Q: The target is a phage tail assembly protein from Eubacteriales: MAEEVMVMKSGTTKNEDGDNILTLSRTYDFEGEKITKLDFSGLENLTAEDMIQANKVVSTSGSVSIIPEQDLYYTLVIASRTTGRPIEFFKALKPKDAIKVKNIVTAFFYGTE

The starting minibinder is: SSERERRRIFNFIARKLKRGKLTEAQFAFGLMFYKRNGKTWRDFLDDLKDPKARRYFLRMVRKNEDAIRELEASQ

A: All the structures and outcomes here are computed predictions, and none has been measured in an experiment.

Q: What happens on changing the binder's arginine 8 to lysine and lysine 39 to glycine?

A: The mutant is predicted to bind far worse. Arg8 rests against target Tyr110 and hydrogen-bonds to the backbone of target Gly111, while Lys39 has no stable contact. The mutant cannot be placed reliably on the target. Losing arginine's contacts may matter, but either swap could be responsible.

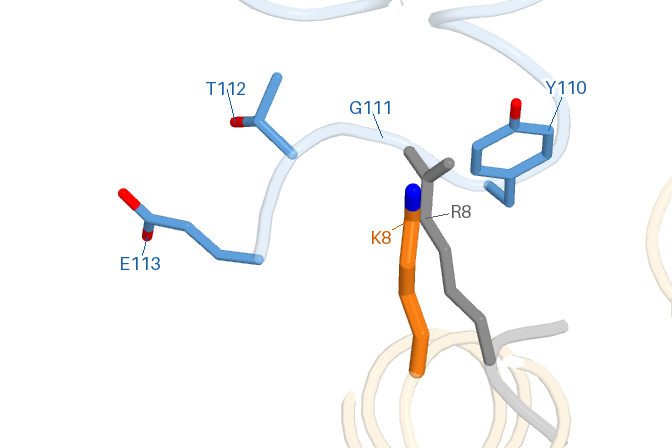
Arginine 8 to lysine, with the old side chain gray, the new one orange, and target residues including Tyr110 and Gly111 blue. These views use one predicted model apiece and draw its polar contacts as dashes; some don't hold up in repeat predictions, and the text doesn't count them.

Q: And lysine 39 to leucine with aspartate 66 to lysine?

A: This pair comes out ahead in the prediction and becomes the template for further swaps. Neither position, in a loop and helix 4 respectively, holds a target contact before or after. Elsewhere, binder Met32 gains contact with target Tyr74, and binder Glu70 leaves target Ile52. These shifts don't clearly explain the gain.

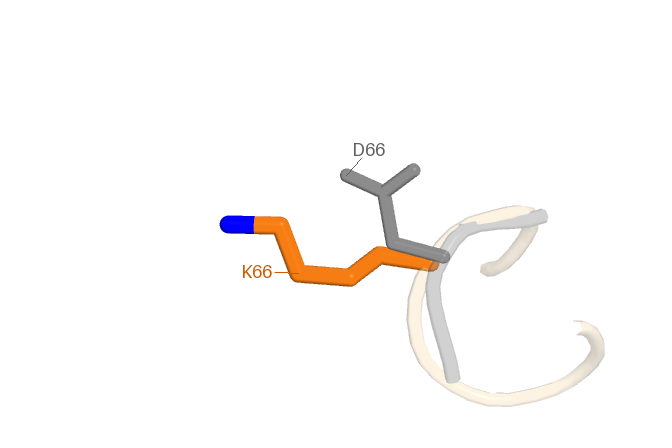
Aspartate 66 to lysine, with no target residue near enough to draw.

Q: What about methionine 32 to lysine?

A: The predicted effect is strongly negative. Met32, on helix 2, lies against target Met51, Asn55 and Tyr74, and with lysine no dependable binding arrangement emerges. A positive charge probably sits poorly among these partly hydrophobic neighbours.

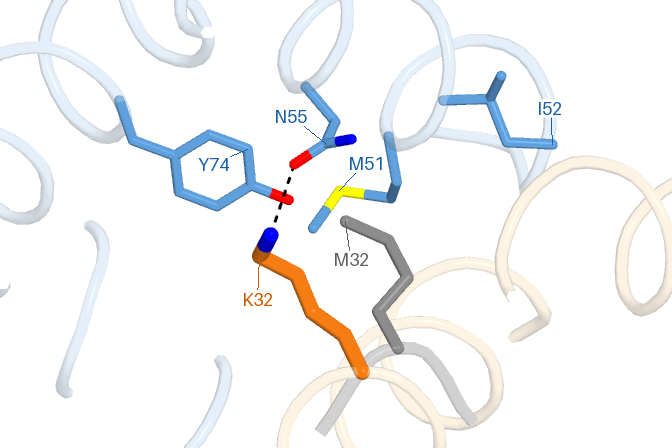
Methionine 32 to lysine, beside target Met51, Ile52, Asn55 and Tyr74.

Q: How about arginine 15 to phenylalanine and alanine 25 to valine?

A: They are predicted to impair binding severely, leaving the binder's placement uncertain. In the template, Arg15 forms a salt bridge with target Glu113, and Ala25 nestles against target Leu46, Met51 and Phe109. Phenylalanine cannot make that bridge, and valine may crowd alanine's niche.

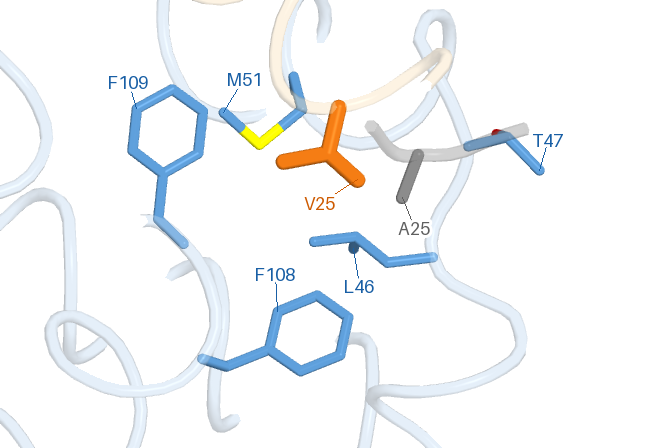
Alanine 25 to valine, near target Leu46, Met51 and Phe109.

Q: What do alanine 28 to methionine and methionine 32 to glutamine do?

A: Together they are predicted to be beneficial, and both enter the template. Met28 keeps alanine's contacts with target Ala48 and Met51 and also reaches Ile52. Gln32 still touches target Asn55, but replaces packing against Met51 and Tyr74 with hydrogen bonds to the Met51 backbone and to Tyr74. Either the added hydrophobic surface or the polar pairing could help.

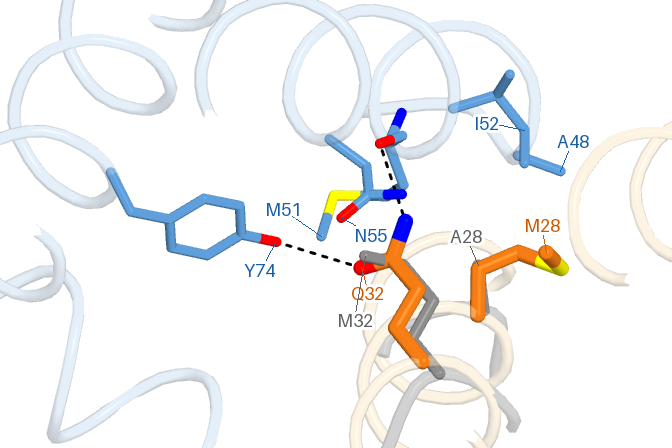
Alanine 28 to methionine and methionine 32 to glutamine, with target Ala48, Met51, Ile52, Asn55 and Tyr74.

Q: And glutamine 32 to arginine with asparagine 64 to aspartate?

A: The mutant falls far behind in the prediction, with no trustworthy placement. Asn64, on helix 4, only grazes target Ala48, whereas Gln32 hydrogen-bonds to target Met51 and Tyr74. Given the lysine result, a positive charge at 32 is the likelier cause.

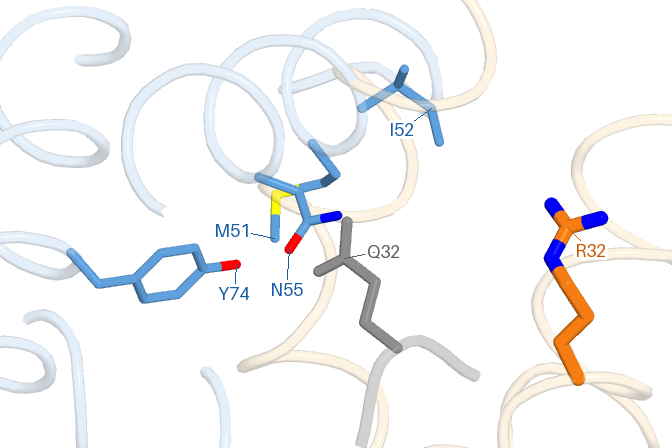
Glutamine 32 to arginine, overlaid on the template's pose near target Met51, Asn55 and Tyr74.

Q: What about glycine 30 to alanine?

A: It is predicted to be neutral, so the template keeps glycine. Alanine generally favors helices, but neither residue at this helix 2 position consistently meets the target.

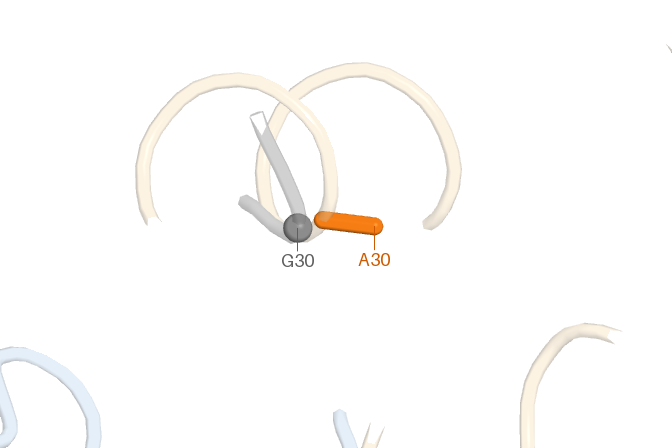
Glycine 30 to alanine, with no target residue within drawing range.

Q: And phenylalanine 33 to valine?

A: This swap is predicted to improve binding and joins the template. Phe33 only brushes target Ile66, and valine makes no lasting contact. Binder Gln32 trades its hydrogen bond to the target's Met51 backbone for one to Asn55, while binder Gln26 loses contact with target Phe109. The smaller side chain may let helix 2 settle differently.

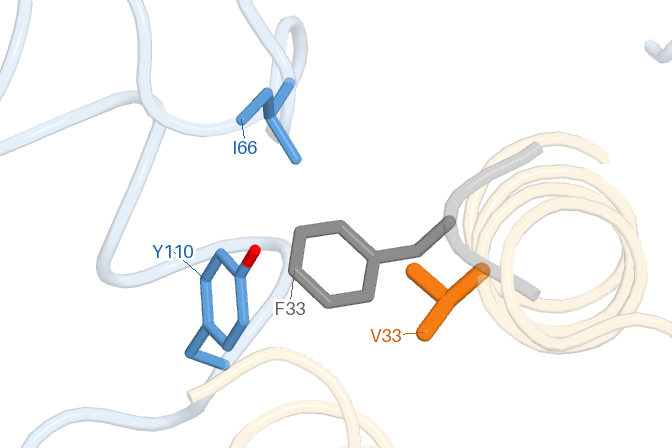
Phenylalanine 33 to valine, with target Ile66 and Tyr110.

Q: How do phenylalanine 12 to tyrosine and alanine 25 to isoleucine fare?

A: They are predicted to be highly deleterious. Phe12, on helix 1, lies against target Phe109, Tyr110 and Gly111, and Ala25 also meets that Phe109. The mutant's contacts are unresolved, but the added hydroxyl or the bulk at 25 could disturb this hydrophobic cluster.

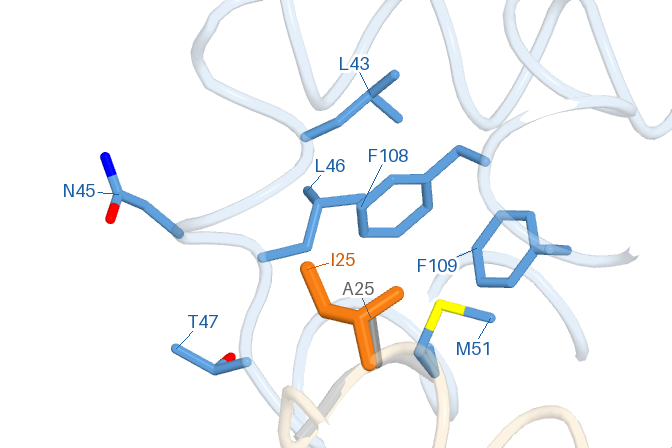
Alanine 25 to isoleucine, overlaid on the template's pose near target Leu46, Met51 and Phe109.

Q: What about glutamate 5 to leucine with threonine 23 to tryptophan?

A: The mutant is predicted to bind much worse, and no convincing complex results. Glu5, on helix 1, touches and hydrogen-bonds to target Tyr110, while loop residue Thr23 leans on target Glu44. Leucine's side chain cannot form that bond, and tryptophan may be too large.

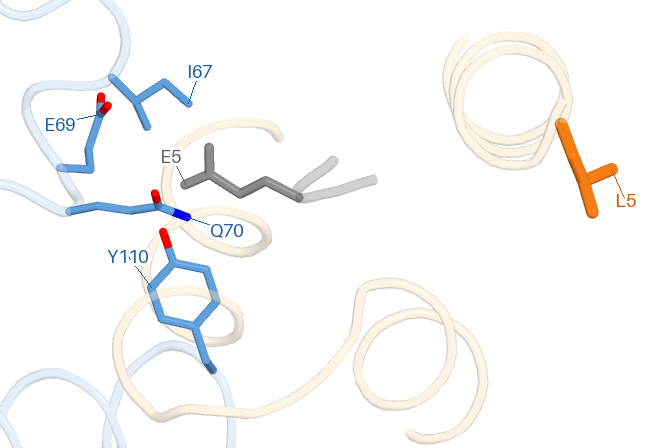
Glutamate 5 to leucine, overlaid on the template's pose near target Gln70 and Tyr110.

Q: And glutamine 32 to phenylalanine with alanine 67 to valine?

A: The predicted effect is sharply negative, and the binder's position becomes unclear. In the template, Gln32 hydrogen-bonds to target Asn55, Glu69 and Tyr74, which a phenyl ring cannot do. Ala67 only skims target Ala48 and Ile52, though valine there may also contribute.

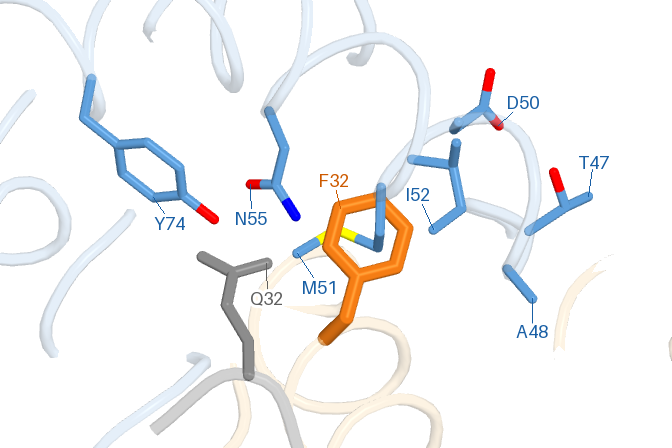
Glutamine 32 to phenylalanine, overlaid on the template's pose near target Met51, Asn55 and Tyr74.

Q: What follows from arginine 15 to lysine and threonine 23 to methionine?

A: The pair comes out far behind in the prediction. Arg15 has no stable contact in this template, and lysine just reaches target Glu113. Met23 keeps threonine's contact with target Glu44 and adds Phe108. Binder Glu5 gains a hydrogen bond to target Gln70, and binder Val33 meets target Glu69, but binder Gln32 loses its bond to target Asn55. That loss may matter, though the contacts hardly explain so large a drop.

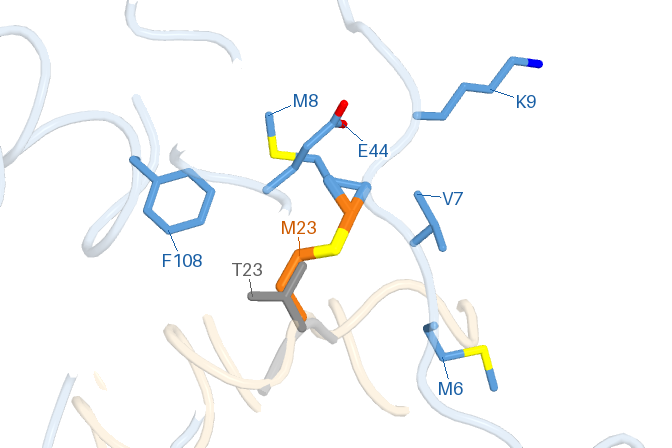
Threonine 23 to methionine near target Glu44 and Phe108, with the template overlaid on the new pose.

Q: How about methionine 28 to phenylalanine and glutamine 32 to methionine?

A: These are predicted to impair binding greatly, with no reliable placement. Met28 fits against target Ala48, Met51 and Ile52, where a rigid ring may clash. Methionine at 32 gives up glutamine's hydrogen bonds, but earlier templates accommodate it, so Phe28 or the combination is suspect.

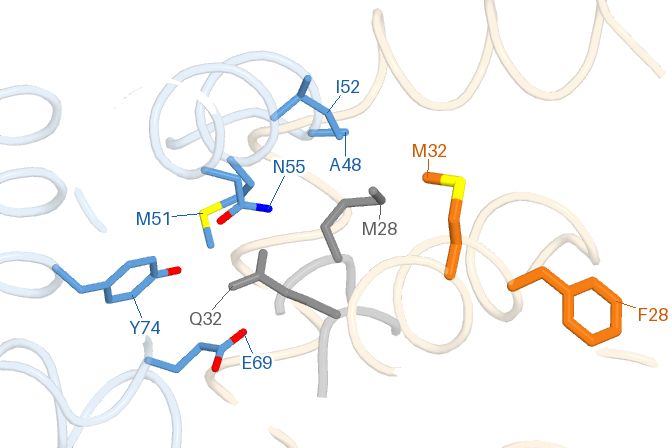
Methionine 28 to phenylalanine and glutamine 32 to methionine, overlaid on the template's pose near target Met51, Ile52, Asn55 and Tyr74.

Q: And arginine 8 to methionine?

A: It is predicted to be strongly deleterious. Methionine still lies against target Tyr110, as arginine does, yet binder Gln32 loses its hydrogen bonds to target Asn55 and Tyr74. Arginine's charge or reach may help orient the whole binder.

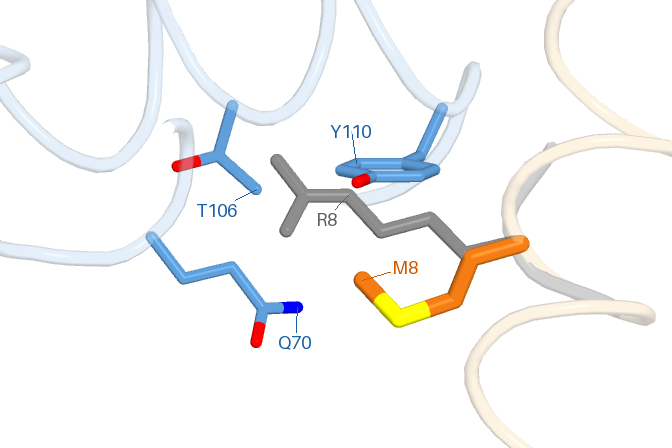
Arginine 8 to methionine near target Gln70, Thr106 and Tyr110, with the template overlaid on the new pose.

Q: What about glutamate 5 to tryptophan with glutamate 24 to tyrosine?

A: This mutant is predicted to bind far worse. Glu5 hydrogen-bonds to target Tyr110, while Glu24, on helix 2, touches target Thr47 and bonds to the Ala48 backbone. The new contacts cannot be assigned, but large aromatics might disrupt either site.

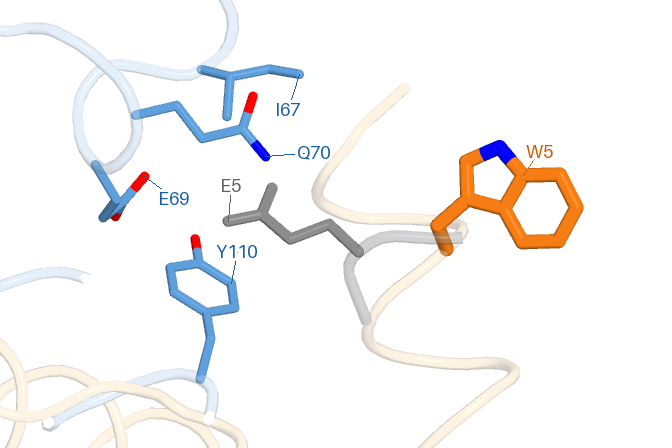
Glutamate 5 to tryptophan, overlaid on the template's pose near target Gln70 and Tyr110.

Q: And glutamate 24 to valine?

A: The predicted effect is about neutral, and the template stays. Valine keeps the contact with target Thr47 and rests against Ala48 instead of hydrogen-bonding to its backbone. The new packing may offset the lost bond.

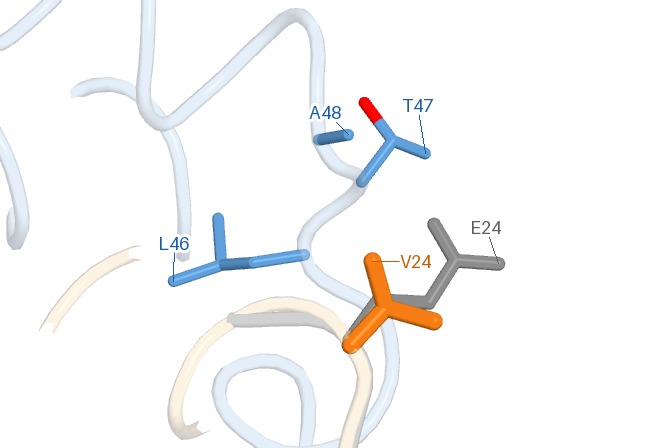
Glutamate 24 to valine, beside target Leu46, Thr47 and Ala48.

Q: Which design is best overall?

A: The template combining alanine 28 to methionine, methionine 32 to glutamine, phenylalanine 33 to valine, lysine 39 to leucine and aspartate 66 to lysine. It is predicted to bind far better than the start, with a confidently modelled interface.

Its sequence is: SSERERRRIFNFIARKLKRGKLTEAQFMFGLQVYKRNGLTWRDFLDDLKDPKARRYFLRMVRKNEKAIRELEASQ

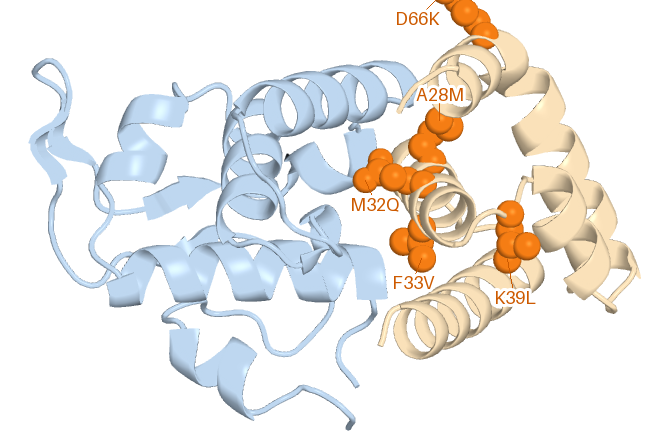
The final complex, with the target pale blue, the binder pale orange and side chains that differ from the start as orange spheres.

Q: What does this target want from a binder?

A: The predictions favor a hydrophobic centre with specific polar partners beside it. On helix 1, Glu5, Arg8, Ile9 and Phe12 gather around target Tyr110, with arginine preferred over methionine at 8. On helix 2, small Ala25, flexible Met28 and aromatic Phe29 cover the target patch around Met51 and Phe109, while Gln26 bonds to the target's Phe108 backbone. Alongside Met28, they favor neutral, polar Gln32, which bonds to target Asn55, Glu69 and Tyr74. Binder Arg36 adds a salt bridge to that Glu69. Valine beats phenylalanine at binder position 33, and 24 accepts glutamate or valine.

The predictions disfavor positive charge at binder position 32. More tentatively, since these swaps come in pairs, they argue against branched residues at 25, aromatic rings at 28 or 32, and hydrophobic replacements for Glu5.